How does a small antibody hold on to a surface that is both oily and charged? This site, on a YwqK family antitoxin from Verrucomicrobiaceae, mixes aromatic rings with acidic and basic side chains, much of it on β-strands. A binder has to cover the greasy patches without leaving buried polar groups unpartnered.

The target sequence: MKQLLLATLTVLMMLTSCSKPKEVDYAKLKMVNNLLSDPDTKKPFTGISRDFHPDGKLKSEFPIKDGVFHGTVKEWYANGKPYAETEWVNGERTGRNMEWKESGEPYQERVYDKDRIVSEKKF

The starting nanobody: QVQLQESGGGLVQAGGSLRLSCTASGRTRSTYAMGWFRQAPGKDREFVAAISWTFGTTDNAGSVKGRFTISRDNAKNTVYLQMNSLKPEDTAVYYCAATEGIFGVNEEGYEYWGQGTQVTVSS

Computed backbone of the complex, before any changes:
């Protein structure tokens, strides 16, 4: 009981110490062999990358693993309202995609399976 | 500022083919995406096809899937829309559009637009 709790806590502490992803401005990433790559090491980037509108507001948030999108890509209009949210797995759209009008109203929802559209609904 | 120039429109018989081209000038980014929209008389402008610069990911509207193919030539900053098995319903002004984000089907996410090229499909 006590040894199991201690081992569980040790594993959790190690996971939490590695929980902060590396962050980089999207404009600094470079394409190397079709992979988004760290500008300093030239190796495929893993972490969160962000891009910004000219006024400095958040435009895009890209979760990247091994140089490709992996996770939920989010994008916003310059007015701060959501433009799109798209689920990516290992560089392929897999899961939900949602797009909104600049007014904030929903525009279209899709579901992808490895970049293939399996359903869509227009609003 | 990015400028877009379409070419390749014209008059064609039903069942025929056309290839549209759109050349971008000005600054381009590795995440830059381009696409085609069309507007028939008395109708809203609608998504046709798009391709990402970064990963070559493509989408087509359901109404043109299997008939239209979007492609790119990064060295020429040009995208092409190969339109096969044309129908009178494809008659429209075709607009090239570009975004510095991830492409989508909602025209409000596209920041740059060409002047359009007329495609007329006669029966």
């Amino acid at each position: 009981m006590k040894q199991l709790l201690l081992a569980t806590l040790t594993v959790l502490m190690m996971l939490t110490s590695c929980s902060k992803p590396k962050e980089v401005d999207y404009a600094k990433l470079k394409m190397v062999n079709n992979l988004l790559s760290d500008p300093d090491t030239k190796k495929p980037f893993t972490g969160i990358s962000r891009d910004f509108h000219p006024d400095g507001k958040l435009k895009s948030e890209f979760p990247i693993k091994d140089g490709v999108f992996h996770g939920t890509v989010k994008e916003w209009y310059a007015n701060g309202k959501p433009y799109a949210e798209t689920e990516w797995v290992n560089g392929e759209r897999t899961g939900r995609n949602m797009e909104w009008k600049e007014s904030g109203e929903p525009y279209q929802e899709r579901v992808y399976d490895k970049d293939r559209i399996v359903s869509e609904k227009k609003f | 500022q990015v400028q877009l120039q379409e070419s390749g429109g014209g008059l064609v018989q039903a069942g025929g083919s056309l290839r549209l081209s759109c050349t971008a000038s000005g600054r381009t980014r590795s995440t830059y995406a381009m696409g085609w929209f069309r507007q028939a008389p008395g109708k809203d402008r609608e998504f046709v096809a798009a391709i990402s610069w970064t990963f070559g990911t493509t989408d087509n509207a359901g109404s043109v899937k299997g008939r239209f193919t979007i492609s790119r030539d990064n060295a020429k900053n040009t995208v092409y829309l190969q339109m096969n098995s044309l129908k009178p319903e494809d008659t429209a002004v075709y607009y090239c559009a570009a975004t510095e984000g991830i492409f989508g089907v909602n025209e409000e996410g596209y920041e740059y637009w060409g002047q359009g090229t007329q495609v007329t499909v006669s029966s």

All structures and effects here were computed by comparing predicted interfaces, and none was measured. Numbering runs sequentially along each chain, without an antibody scheme. Mutations are always in the nanobody, and the best design at any moment served as the parent sequence.

The first mutant combined Val105Gly and Asn106Glu in CDR3. Val105 had rested on the target's Tyr107 and Gln108, Asn106 had hydrogen-bonded to its Tyr77 and Trp100, and both had made backbone bonds to its Glu99. The predicted interaction lost a great deal of strength. Neither new residue kept a steady contact. Glycine may have loosened the loop, and glutamate may have been repelled by the acidic target residues nearby.

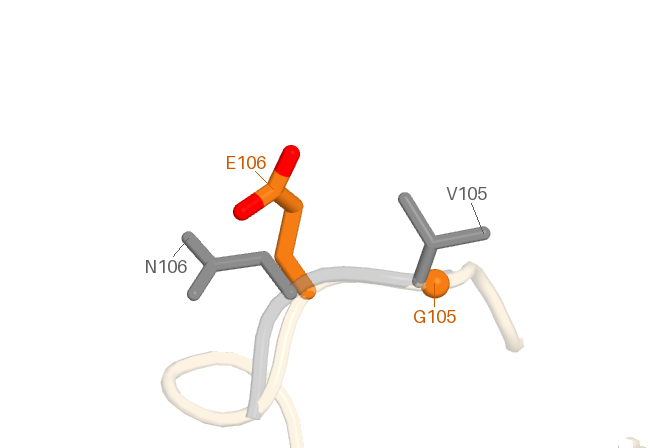
Val105Gly and Asn106Glu, with the old binder laid onto the new pose, old side chains gray and new ones orange, and no target residue (blue in these close-ups) near enough to draw. The close-ups each come from a single predicted structure, whose polar contacts are dashed; some don't hold up in repeat predictions, and the text doesn't count them.

Next came Phe103Leu with Val105Thr. Phe103 had only grazed the target's Tyr83 and Arg93, while Val105 lay on Tyr107 and Gln108. The result was a tighter predicted binder and became the parent sequence. Leu103 still made little contact, but Thr105 kept the backbone bond and added hydrogen bonds to the target's Glu99 and Gln108. Threonine is valine's shape with a hydroxyl, which plausibly suited these polar neighbors, though either mutation could have contributed.

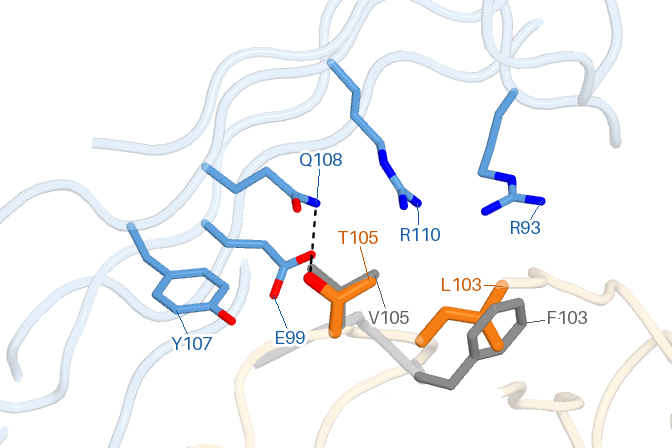
Val105Thr and Phe103Leu near target Glu99, Tyr107, Gln108 and Arg93.

Tyr32Thr changed a CDR1 ring that had packed against the target's Tyr26, Lys59 and Phe62 and hydrogen-bonded to Asp51 and Ser60. Predicted binding was sharply reduced. Thr32 held no lasting contact, probably because its hydroxyl sat on too short a side chain to reach those partners.

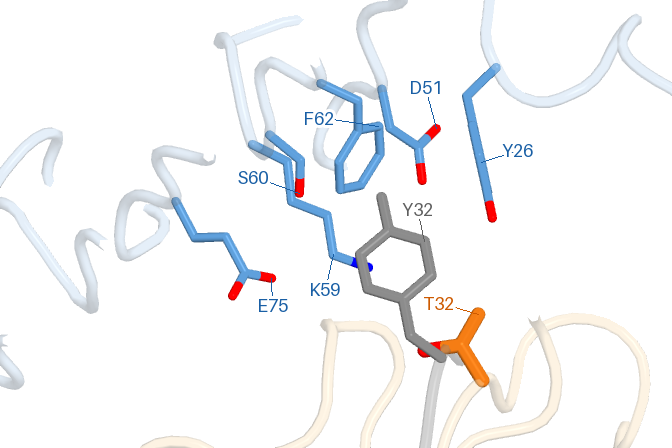
Tyr32Thr among target Tyr26, Asp51, Lys59, Ser60 and Phe62.

Tyr32Arg replaced the same ring, while Asn106Val removed the amide that had bonded to the target's Tyr77 and Trp100. The modelled interaction kept about the strength of the parent sequence, which stayed in place. Arg32 lay against the target's Tyr26 and Phe62 and formed a salt bridge with Asp51, apparently offering tyrosine's reach with a different polar tip. Val106 kept the backbone bond to Glu99 and packed on Tyr83 and Tyr107.

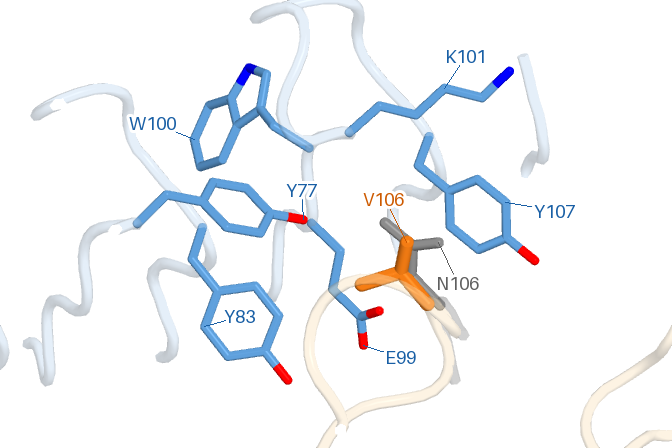
Asn106Val beside target Tyr77, Tyr83, Glu99, Trp100 and Tyr107.

Tyr32Leu was then paired with Glu100His, at a CDR3 position that had leaned on the target's Lys59. This made a looser predicted binder. His100 still touched Lys59 and gained a hydrogen bond to it, but Leu32 found no steady partner. Greasiness alone seemed a poor substitute for tyrosine, although losing an acid beside a lysine may also have mattered.

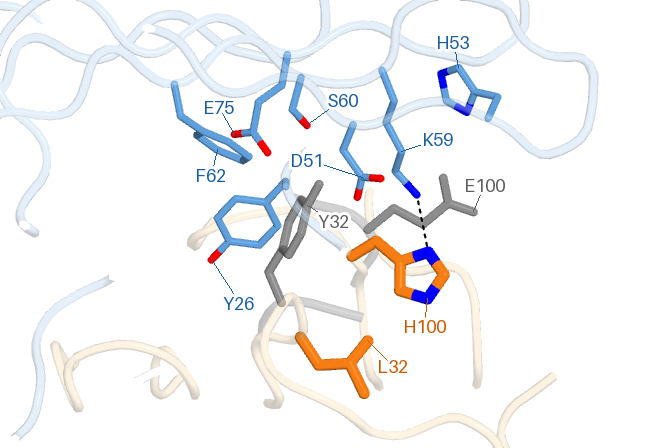
Tyr32Leu and Glu100His near target Tyr26, Asp51, Lys59 and Phe62.

Another mutant carried Thr54Arg and Glu108Asp. In CDR2, Thr54 had touched the target's Met31 and Leu36. In CDR3, Glu108 had bonded to the backbone of the target's Glu102, close to its like charge. Binding was predicted to be enhanced, and both mutations joined the parent sequence. Arg54 kept the packing, extended it to Tyr26 and hydrogen-bonded to the backbone of Tyr26 and Leu29. Asp108 kept its bond and settled against Tyr77 and Glu102. Longer reach at 54 and less repulsion at 108 were both possible reasons.

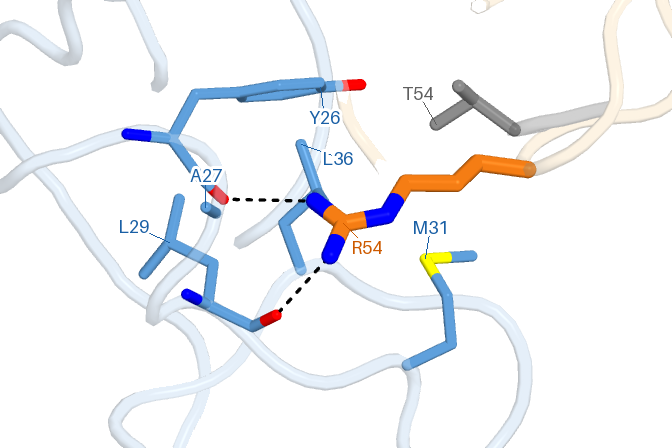
Thr54Arg with target Tyr26, Leu29, Met31 and Leu36.

Phe55Tyr and Asn106Gln each made a side chain slightly larger. Phe55 had sat on the target's Met31, Leu36, Val68 and Phe69, and Asn106 between its Tyr77 and Trp100. The computed interaction weakened greatly. Tyr55 shifted toward the target's Trp88 and Gly91, keeping only Val68 of its old partners, and Gln106 bonded to Glu99 but not to Tyr77 or Trp100. The extra bulk may have fitted poorly at either position.

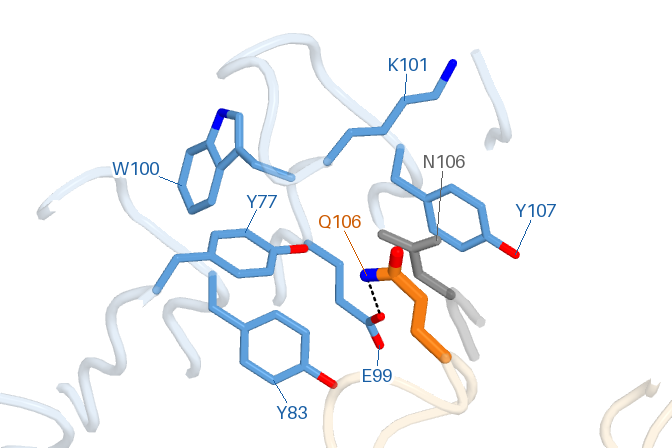
Asn106Gln near target Tyr77, Tyr83, Glu99, Trp100 and Tyr107.

Arg54Phe and Thr58Ala altered two CDR2 residues that had hydrogen-bonded to the target, the first to Tyr26 and Leu29, the second through its own backbone to Arg93. The mutant was expected to bind more loosely. Phe54 touched only the target's Met31, Ala58 scarcely met Arg93, and the binder's Phe55 slipped off Met31 and Leu36. A phenyl ring cannot donate arginine's hydrogen bonds, which probably explained part of the loss.

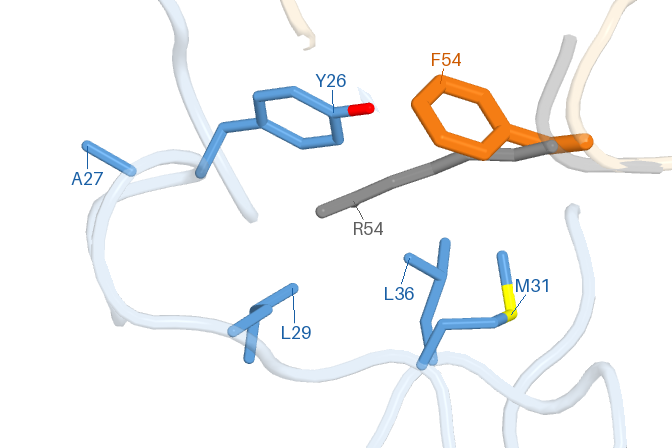
Arg54Phe beside target Tyr26, Leu29, Met31 and Leu36.

In CDR1, Arg29Gly removed a side chain that had rested on the target's Ala27, and Tyr32Pro replaced the ring bonded to its Asp51 and Ser60. Predicted binding fell steeply. Both positions lost steady contact, and the binder's Ser30 lost its backbone bond to the target's Lys59. Besides lacking reach, glycine and proline may have reshaped the loop.

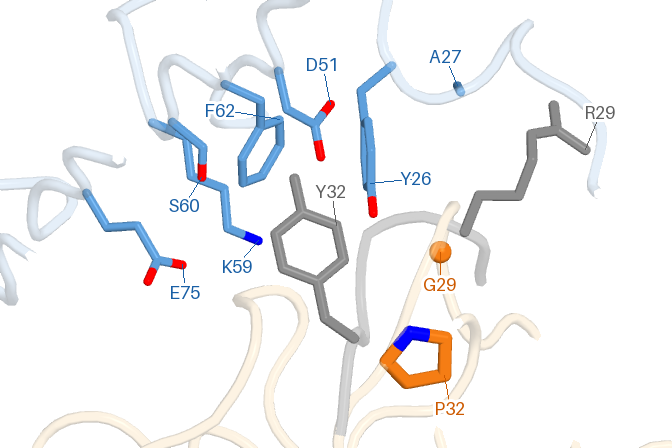
Tyr32Pro and Arg29Gly near target Tyr26, Ala27, Asp51 and Ser60.

Gly101Phe put a ring where CDR3 had merely brushed the target's Glu75 and Tyr83. The modelled interaction gained strength, and this became the parent sequence. Phe101 packed against the target's Lys59, Glu75, Trp76, Tyr77 and Tyr83, and the binder's Ile102 now reached Tyr26. The ring apparently filled a vacant space lined by aromatics and the carbon stems of charged residues, outweighing some lost CDR1 contacts.

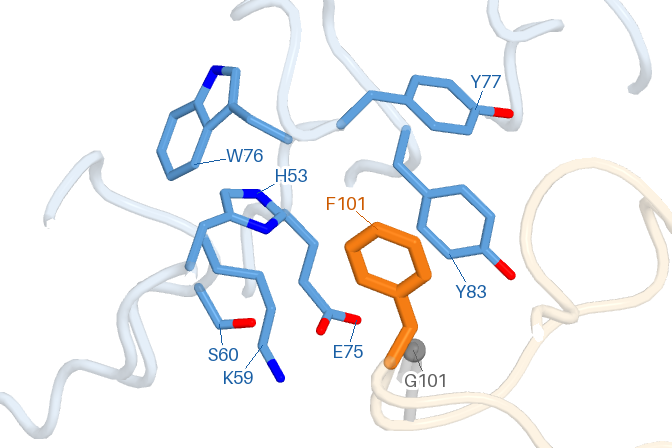
Gly101Phe among target Lys59, Glu75, Trp76, Tyr77 and Tyr83.

Phe55Glu changed the ring on the hydrophobic patch around the target's Met31, and Gly104Pro changed a residue that had barely met its Tyr83 and Glu99. The predicted result was a far looser binder. Glu55 bonded to the target's Tyr26 but kept only Phe69 from the patch. Pro104 packed on Tyr83, while the binder's Phe101 lost Tyr77. Charge on an oily surface, a stiffened CDR3, or both could have been responsible.

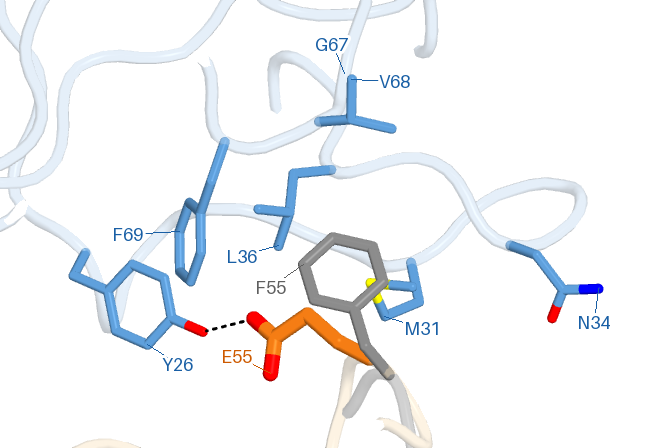
Phe55Glu with target Tyr26, Met31, Leu36, Val68 and Phe69.

Phe55Leu on its own replaced the ring covering the target's Met31, Leu36, Val68 and Phe69. Predicted binding was roughly maintained, and the parent sequence was kept. Leu55 retained only Phe69, so the ring's broader packing seemed less important than it had looked.

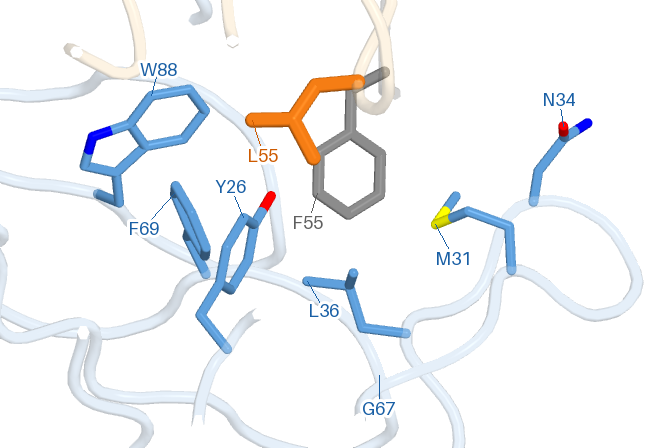
Phe55Leu near target Met31, Leu36 and Phe69.

Tyr32Asp came with Phe101Gly. By then Tyr32 lay on the target's Tyr26 and bonded to Asp51, while Phe101 filled the space by its Tyr77 and Tyr83. The interaction lost much of its predicted strength. Both replacements made only glancing contact. This matched the earlier single mutations at both positions, and Asp32 may also have been repelled by the target's Asp51.

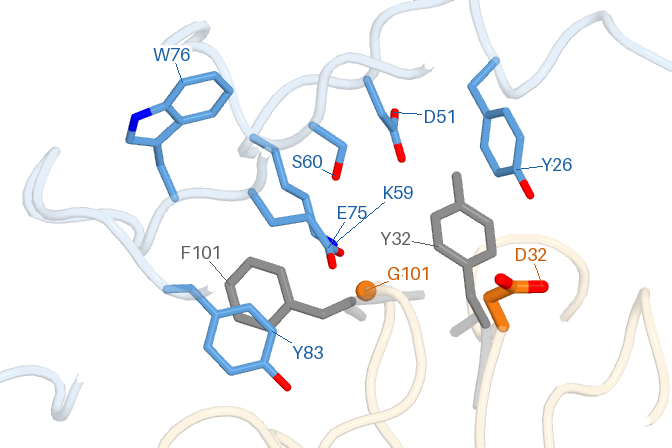
Phe101Gly and Tyr32Asp near target Tyr26, Asp51, Lys59, Glu75 and Tyr83.

Thr57Asp and Asp108Asn added one acid and removed another. Thr57 had skimmed the target's Trp88, Arg93 and Asp115, and Asp108 had sat against its Tyr77 and Glu102. The mutant was a looser binder in the prediction. Asp57 packed on Trp88 but lay near the like charge of Asp115, and Asn108 lost the bond to the Glu102 backbone. Either change could have been costly.

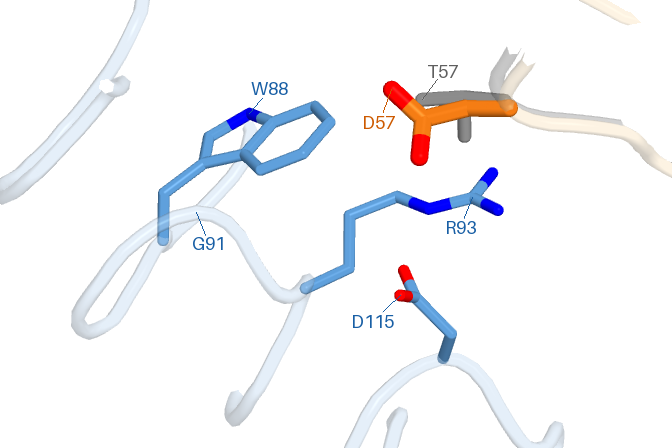
Thr57Asp beside target Trp88, Arg93 and Asp115.

Phe55His was combined with Ile102Leu. Phe55 had covered the hydrophobic patch, and Ile102 had packed on the target's Tyr26, Phe62, Phe69 and Glu75. Computed binding stayed about level, leaving the parent sequence unchanged. His55 touched the target's Leu36 and Phe69 and bonded to Tyr26. Leu102 kept Phe62, Phe69 and the backbone bond to Glu75, which perhaps preserved what mattered most.

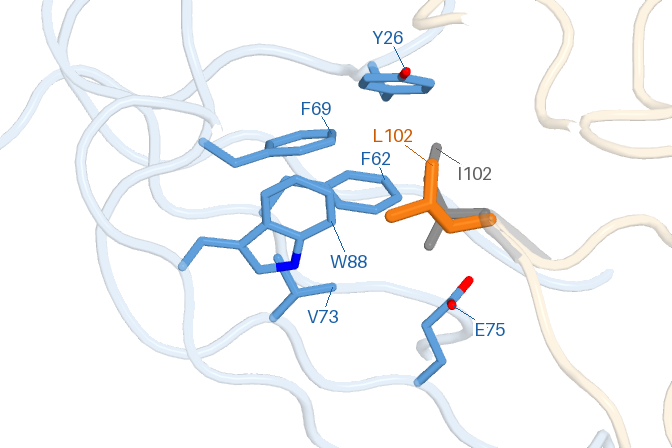
Ile102Leu among target Tyr26, Phe62, Phe69 and Glu75.

The best design overall was therefore the Gly101Phe mutant, which also carried Thr54Arg, Phe103Leu, Val105Thr and Glu108Asp. It was predicted to bind far better than the start, with a confidently modelled interface.

Its sequence: QVQLQESGGGLVQAGGSLRLSCTASGRTRSTYAMGWFRQAPGKDREFVAAISWRFGTTDNAGSVKGRFTISRDNAKNTVYLQMNSLKPEDTAVYYCAATEFILGTNEDGYEYWGQGTQVTVSS

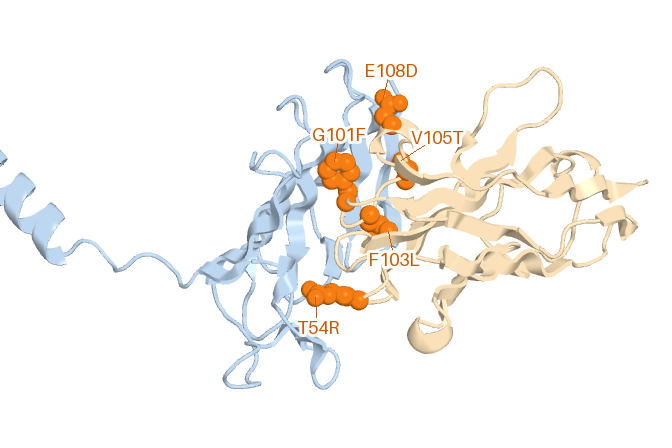
The final complex, with the target pale blue, the binder pale orange and side chains that differ from the start as orange spheres.

The predictions favored a binder that joined packing to well-placed hydrogen bonds. The clearest preferences were for a ring at 101, filling the space by the target's Tyr77 and Tyr83, and for a long side chain with a polar tip at 32, tyrosine or possibly arginine, reaching its Tyr26 and Asp51. Arg54, Thr105 and Asp108 also bonded to the target, though each arrived with a companion mutation. Position 55 accepted phenylalanine, leucine or histidine, 102 took isoleucine or leucine, and 106 took asparagine or valine. The binder's Asp59, never mutated, held salt bridges to the target's Arg93 and Arg110.

The predictions argued against short side chains at 32 and against emptying 101. On the weaker evidence of paired mutations, they also disfavored tyrosine or glutamate at 55, longer side chains at 106, new acids beside the target's own, and new glycines or prolines in the contact loops.